# Designing a minibinder for an MPN domain-containing protein

The target is an MPN domain-containing protein from Gammaproteobacteria.

Target sequence: MNALLSHAETSHQPSKLGSPDDILQQAERIIEQRFSQRQIFSTSHETRQYVVFKLALLEHEVFSILLLDNQHRLLGYEQLFRGSLREVSVYPREVVKLSLRYNAAALILVHNHPSGDTEPSTADCHITQRLKAALDLIDVRVLDHVIVAGNQTTSLAERGLL

Starting binder: PSPAERAELRRQERALENIRRRLANLVPGVPRIDQYLSDDDARAMYQLQSNARVWIGRIDADLREVRRRL

Backbone model:
């Protein structure tokens, strides 16, 4: 650990290169700052590209939602859970509360698989259906659930699993 | 190596692999992401990607040495 990682962990490496953690943190900061500045995206494709890049850099599994207006412009991005995704970890009442707070008309569900596996799990499909059912009651559409694995994505809508 | 030394080498290997994976995810340009960055942010991102490639090379050398000692 100590001797073999000294090149990777020392913060006093030349400013030209930076440590690996510094590189990743700076990249995340650039993406986060830009994502906030583009509060209104004109298409779901642009929104998905930003979210894919943001989530690809994380070492942990997170489950998030994009809150959209009637024209599918981004109203907000909310991270709901960090850690291994199981059905018990995402509560529809919290998603409903956020949807009402933002006055959202539609959502896109997003989560990453740090393992790199793009295949939807049964848990992914189950939580999608639970949220869709709850949001239908308040007239909020779940447009898609996108799984991010590195530079690759899987759309449950495109797979017919929405 | 002793059991304790081997356990430490395994921890080093896992840490290096995790850092490498995250850097490797940064290195390929994300198609069209630079269309949404300012010129300054795009230049900074390119430099970060270049620096990540250098670190991947160093980490790969470190991984070879750790695995040799295991």
């Amino acid at each position: 650990m100590n001797a073999l990682l000294s090149h990777a962990e020392t913060s006093h490496q030349p400013s030209k290169l930076g440590s690996p953690d510094d590189i990743l943190q700076q990249a995340e900061r650039i993406i986060e700052q830009r994502f906030s500045q583009r509060q209104i995206f004109s298409t779901s494709h642009e929104t998905r590209q930003y979210v894919v890049f943001k989530l690809a850099l994380l070492e942990h599994e997170v489950f998030s939602i994009l809150l959209l207006d009637n024209q599918h412009r981004l109203l907000g991005y909310e991270q709901l859970f960090r850690g291994s995704l199981r059905e018990v970890s995402v509560y529809p009442r919290e998603v409903v509360k956020l949807s009402l707070r933002y006055n959202a008309a539609a959502l896109i569900l997003v989560h990453n698989h740090p393992s790199g596996d793009t295949e939807p799990s049964t848990a992914d499909c189950h939580i999608t259906q639970r949220l869709k059912a709850a949001l239908d009651l308040i007239d909020v559409r779940v447009l898609d659930h996108v799984i991010v694995a590195g530079n690759q994505t899987t759309s449950l809508a495109e797979r017919g699993l929405l | 190596p002793s059991p304790a030394e081997r356990a430490e080498l395994r921890r080093q290997e896992r840490a290096l692999e995790n850092i490498r994976r995250r850097l490797a995810n940064l290195v390929p340009g994300v198609p069209r992401i630079d269309q949404y960055l300012s010129d300054d942010d795009a230049r900074a991102m390119y430099q970060l990607q270049s620096n990540a490639r250098v670190w991947i090379g160093r980490i790969d050398a470190d991984l070879r040495e750790v695995r040799r000692r295991l």

All structures here are computed, and so is every verdict on whether a swap helps, hurts or preserves binding; nothing was measured.

## 1. I19Y

Each variant is built on the baseline, the best design so far, which begins as the starting binder. Binder I19, in helix 1, rests against target P20. What happens when it becomes tyrosine?

Predicted affinity holds steady, and the baseline stays. Y19 keeps the contact with P20, reaches target E9 and hydrogen-bonds to target D21. The new bond may merely replace one with water.

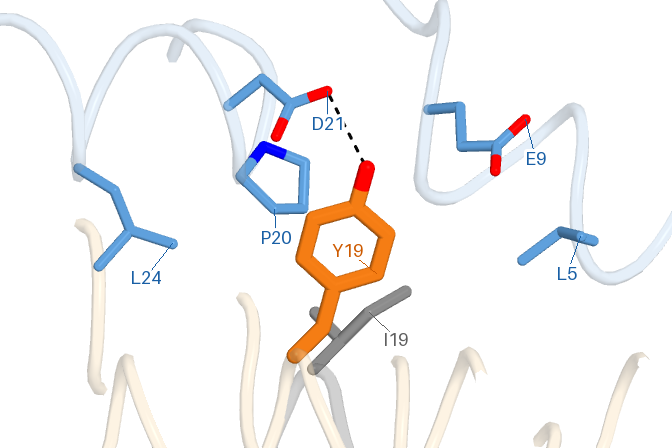
I19Y near target E9, P20 and D21, with the old side chain gray, the new one orange and target residues blue. These views use one predicted model apiece and draw its polar contacts as dashes; the description keeps to bonds found in a majority of the models.

## 2. E8K

Binder E8, early in helix 1, has no lasting contact with the target. Does reversing its charge matter?

The variant ranks level with the baseline and is set aside. K8 finds no steady partner either, so the charge is probably too far away to count.

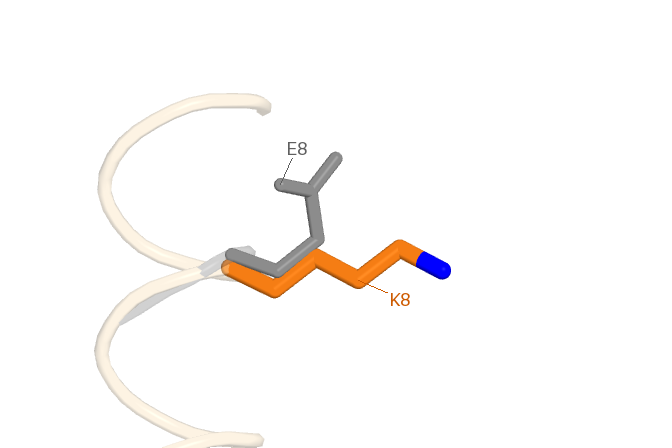
E8K, with no target residue near enough to draw.

## 3. N25M, D41Q and W55L

Binder N25, in helix 1, hydrogen-bonds to the backbone of target A56 and touches G150. In helix 2, D41 meets target I30, while W55 covers target L17, S19, P20 and I23 and hydrogen-bonds to the G18 backbone. How does replacing all three play out?

The variant is far less likely to bind, by the model, and yields no reliable complex. W55L is a plausible cause, since leucine has neither the broad ring nor its hydrogen-bond donor, but the swaps are not separated.

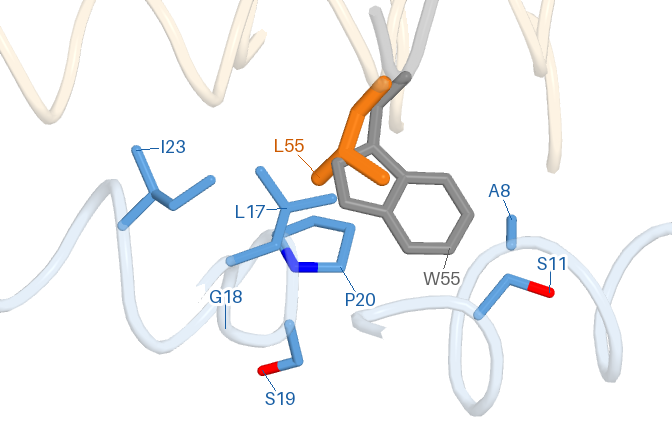
W55L beside target L17, G18, S19, P20 and I23.

## 4. N25L, R32Q and A44R

Binder N25 sits against target A56 and G150, R32 in helix 1 touches target Q49, and A44 in helix 2 grazes target I30. What do these swaps do together?

Predicted affinity is essentially unchanged, so the baseline stands. L25 gives up the hydrogen bond but adds target L57 and N151, Q32 hydrogen-bonds to Q49, and R44 leans on I30. Meanwhile binder L26 loses target F53, and binder L37 loses I30. Gains and losses may cancel.

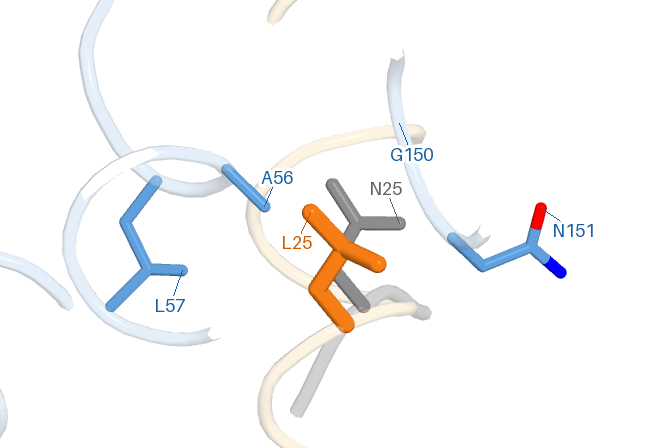
N25L among target A56, L57, G150 and N151.

## 5. Y36W

Binder Y36 ends helix 1, touching target E46 and hydrogen-bonding through its backbone to target R34. Does a larger ring make a difference?

It ranks about the same and is not adopted. W36 keeps the backbone bond and trades E46 for target Q49 and Y50, suggesting room for either ring.

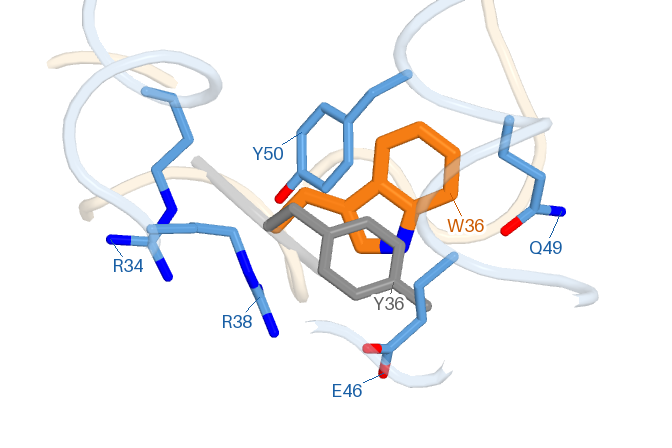
Y36W with target R34, E46, Q49 and Y50.

## 6. A15I, D41T and N51F

Binder A15, in helix 1, has no regular partner, and D41 touches target I30. N51, in helix 2, hydrogen-bonds to the backbone of target K16 and L17 and lies against I23. What follows from making all three more hydrophobic?

Predicted affinity falls sharply, and the binder has no dependable placement. Phenylalanine cannot make the side-chain hydrogen bonds of asparagine and may crowd the target's backbone, though the other swaps could contribute.

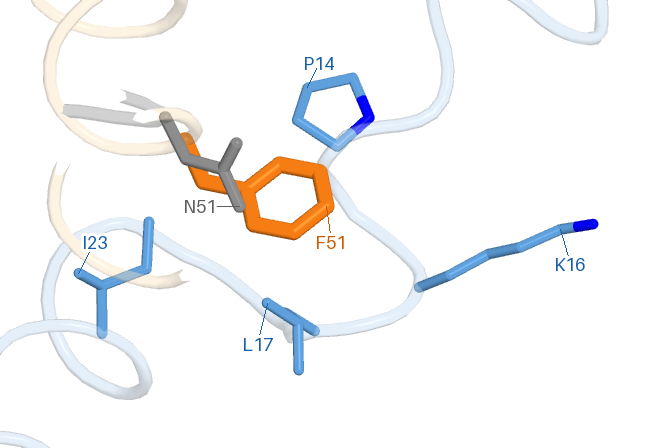
N51F near target P14, K16, L17 and I23.

## 7. R21Q, R32M and R58V

Binder R21, in helix 1, brushes target P114, R32 touches target Q49, and R58, in helix 2, brushes target L17. What is the effect of removing three positive charges?

The model sees no real difference, and the baseline remains. M32 touches target E46 and Q49, Q21 and V58 make no steady contact, and binder W55 loses target S19. These arginines seem to contribute little here.

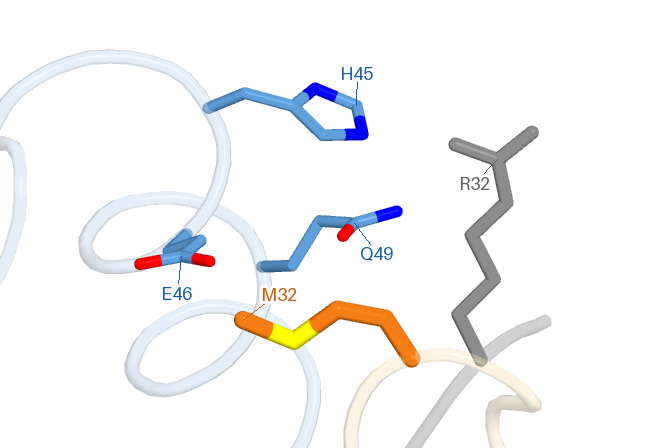
R32M beside target H45, E46 and Q49.

## 8. R21E, L23F and L26E

In binder helix 1, R21 skims target P114, L23 lies on target P20 and L24, and L26 nestles among target A27, F53 and L57. How does this trio of swaps fare?

It ranks far lower, with no trustworthy complex. L26E is a likely culprit, because burying a carboxylate among hydrophobic side chains is costly, but this variant cannot assign blame.

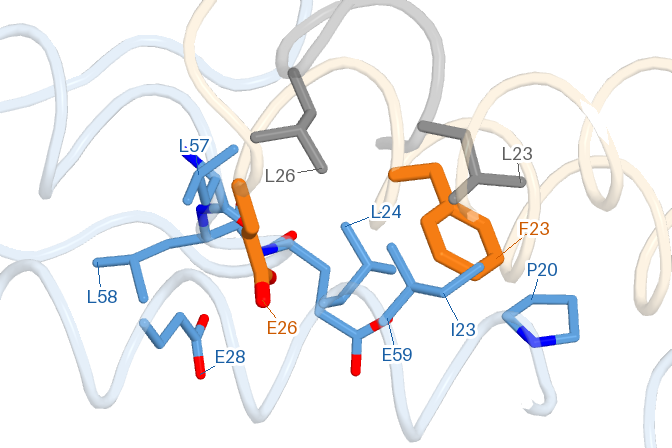
L23F and L26E, overlaid on the baseline's pose, near target P20, I23, L24 and L57.

## 9. D41P

Binder D41 sits near the start of helix 2, against target I30. What does proline do there?

This swap alone is expected to reduce affinity greatly, and the model cannot settle on a pose. Proline lacks a backbone NH and restricts the chain, so it may disturb how helix 2 starts and meets the target.

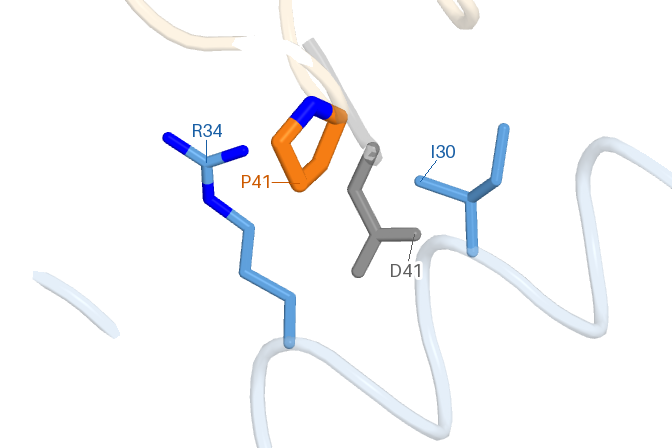
D41P with target I30 and R34.

## 10. L16Y, L48F and E65D

Binder L16, in helix 1, and E65, in helix 2, make no consistent target contact. L48, in helix 2, fits against target I23, Q26 and A27. What comes of changing all three?

Binding becomes much less likely, by the model, and no convincing complex forms. Phenylalanine may be too bulky for the space L48 fills, although the other swaps could unsettle the binder's own fold.

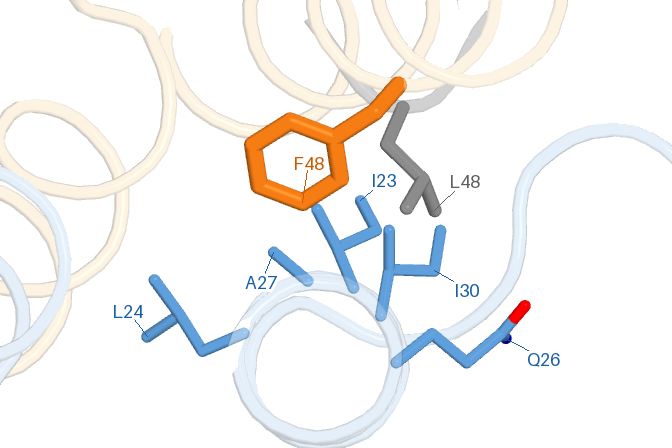
L48F, overlaid on the baseline's pose, near target I23, Q26 and A27.

## 11. L37E

Binder L37, in the loop between the helices, lies against target I30 and R34. How does an acid behave beside that arginine?

Predicted affinity falls. E37 only grazes target Q33 and R34, forming no salt bridge. The binder shifts, its L26 losing target F53 and its Y36 losing target E46. The leucine's nonpolar bulk apparently helps seat the loop.

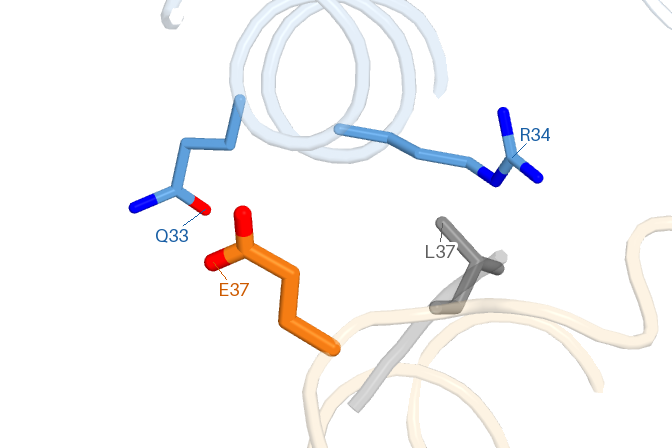
L37E near target Q33 and R34.

## 12. N25M

Binder N25 hydrogen-bonds to the target A56 backbone and touches G150. What does methionine do on its own?

The variant ties with the baseline in the ranking and is not kept. M25 touches target A56, G150 and N151, perhaps making up for the lost bond. This points to W55L or D41Q as the trouble in variant 3.

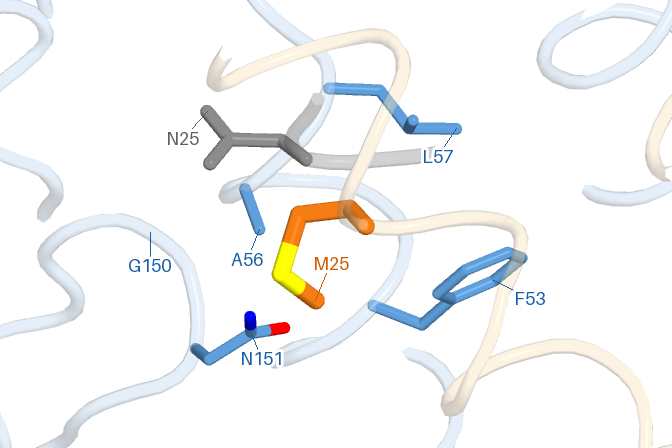
N25M among target A56, G150 and N151.

## 13. L23F, N25I and P28E

In binder helix 1, L23 touches target P20 and L24, N25 bonds to the target A56 backbone, and P28 just reaches target N151. How do these swaps combine?

Predicted affinity rises, and this variant becomes the baseline. F23 adds target I23 to its contacts, I25 trades the hydrogen bond for contact with target L57, and E28 hydrogen-bonds to N151. Binder L37 moves from target I30 to Y50, and binder L26 loses target A27.

Fuller hydrophobic coverage or the new bond could explain the gain, but no swap is isolated. L23F is evidently tolerable, which shifts suspicion in variant 8 toward its companions.

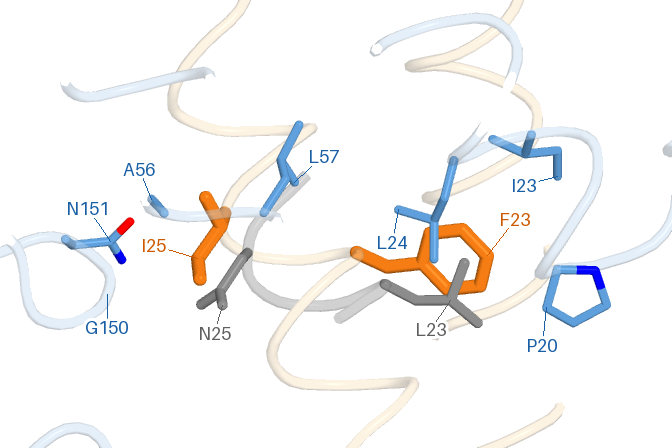
N25I and L23F with target P20, I23, L24, A56, L57 and G150.

## 14. Y36H, L37F and M45L

Binder Y36 touches target E46 and Y50, with backbone hydrogen bonds to R34 and Y50. Binder L37 also touches Y50, and M45, in helix 2, lies on target A27 and I30. What does reshaping this corner do?

The variant ranks lower and is dropped. H36 loses the bond to Y50, F37 gains target I30, I31 and R34, and L45 keeps the same partners. The contacts do not clearly explain the decline, and touching more residues need not mean fitting better.

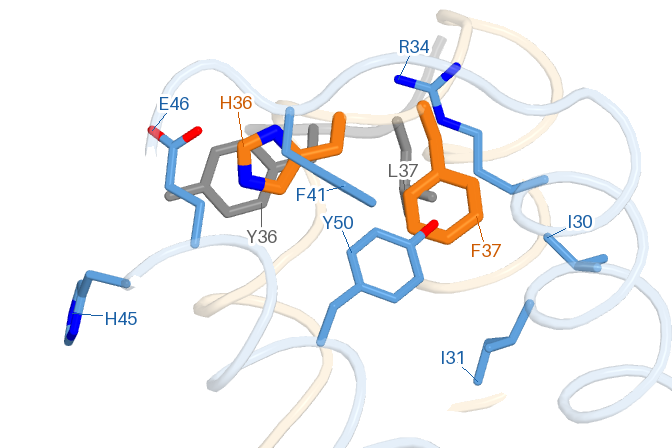
Y36H and L37F near target I30, I31, R34, E46 and Y50.

## 15. I25N

Binder I25 rests on target A56, L57 and G150. What happens when the original asparagine returns?

The swap is expected to enhance affinity, giving a new baseline that retains F23 and E28. N25 regains its bond to the A56 backbone and adds one from its own backbone to target N151. Binder R21, R22 and V30 pick up target P114, L58 and F53, respectively.

Since methionine matched asparagine earlier, the hydrogen bond may be only part of the reason; branched isoleucine may also fit less comfortably. The gain in variant 13 probably came from L23F, P28E or both.

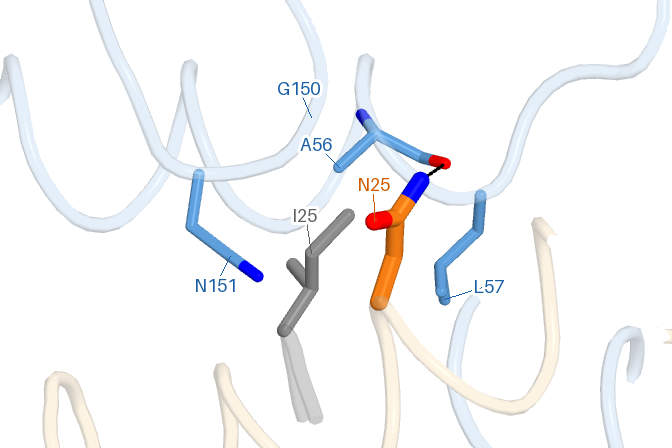
I25N with target A56, L57, G150 and N151.

## 16. L26W

Binder L26 now touches target L57. How does tryptophan fare in its place?

Predicted affinity falls steeply, leaving no credible pose, and the swap is discarded. The ring is hydrophobic but probably too large. Together with variant 8, this suggests that both size and polarity matter here.

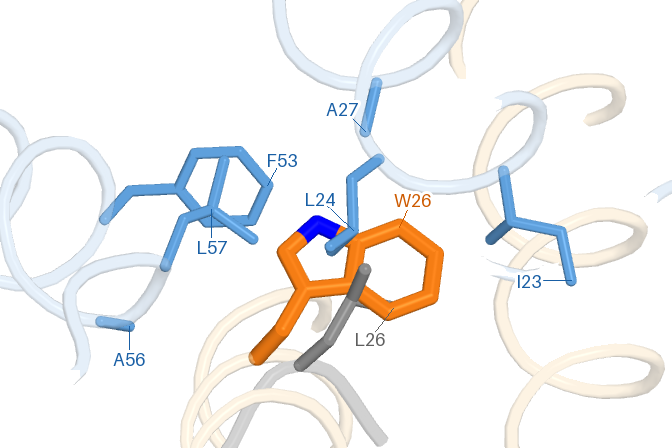
L26W among target L24, A27, F53 and L57.

## 17. R32T, D41Y and Y46H

Binder R32 now touches target N151, D41 meets target I30, and Y46, in helix 2, has no steady partner. What do these three swaps bring?

The variant is less likely to bind, by the model, so the baseline holds. T32 touches target Q49 instead, Y41 stays on I30, and H46 remains unengaged. Binder E28 also loses its hydrogen bond and contact with N151. Losing the hold on N151 may explain the decline, though no single swap can be blamed.

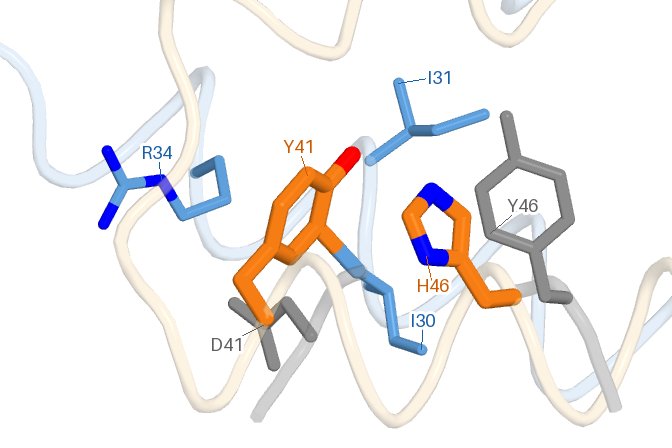
D41Y and Y46H with target I30, I31 and R34.

## 18. W55N

Binder W55 spans target L17, P20 and I23 and hydrogen-bonds to the G18 backbone. What does a small polar residue do instead?

The variant ranks far lower and is rejected. N55 scarcely reaches P20 and I23, and binder N51 and V54 both lose target L17, including the hydrogen bond from N51. The tryptophan appears to anchor this whole stretch, consistent with variant 3.

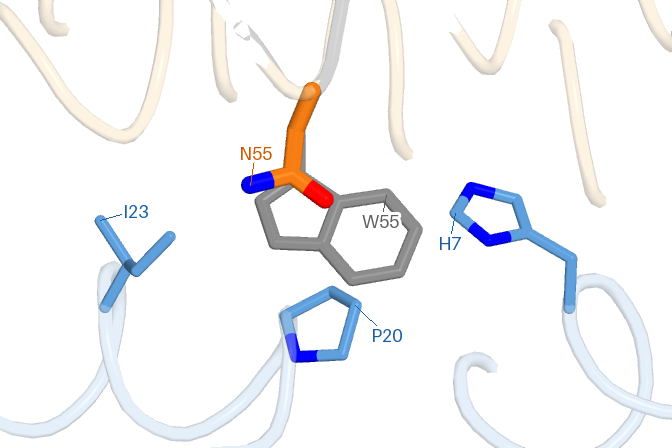
W55N near target H7, P20 and I23.

## What this target wants from a binder

The best design is variant 15, which ranks far higher than the start and has a confidently modelled interface. It differs only by L23F and P28E.

Final binder: PSPAERAELRRQERALENIRRRFANLVEGVPRIDQYLSDDDARAMYQLQSNARVWIGRIDADLREVRRRL

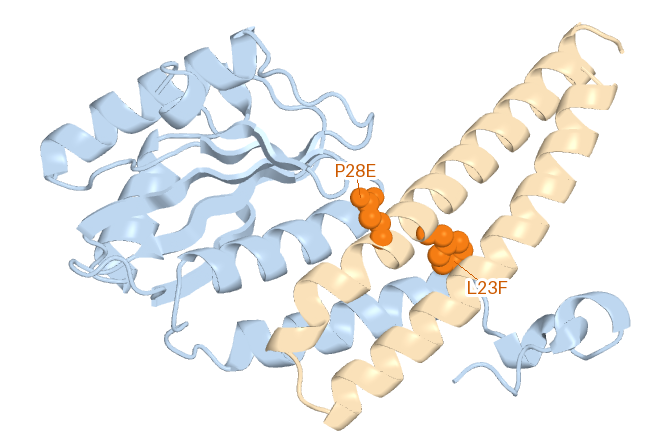
The final complex, with the target pale blue, the binder pale orange and side chains that differ from the start as orange spheres.

The predictions favor broad hydrophobic cover for target L17, P20, I23 and L24, supplied by binder W55 and F23. Binder L48 and M45 continue that cover over target A27 and I30, while L26, V30 and I33 meet target L57 and F53. Leucine appears to be the fitting size at binder position 26, and possibly at 48. At the turn, the model favors a nonpolar residue at 37 and accepts tyrosine or tryptophan at 36.

Polar partners line the edges of the modelled interface. Binder N51 and N25 hydrogen-bond to the target backbone at L17 and A56, E28 bonds to target N151, and R22 forms a salt bridge with target E59, though R22 was never varied.

The predictions argue against shrinking binder W55, or placing tryptophan at 26, glutamate at 37 or proline at 41. Glutamate at 26 and phenylalanine at 48 or 51 are also suspect, but appeared only alongside other swaps. Tyrosine at 19 and lysine at 8 offer no predicted gain.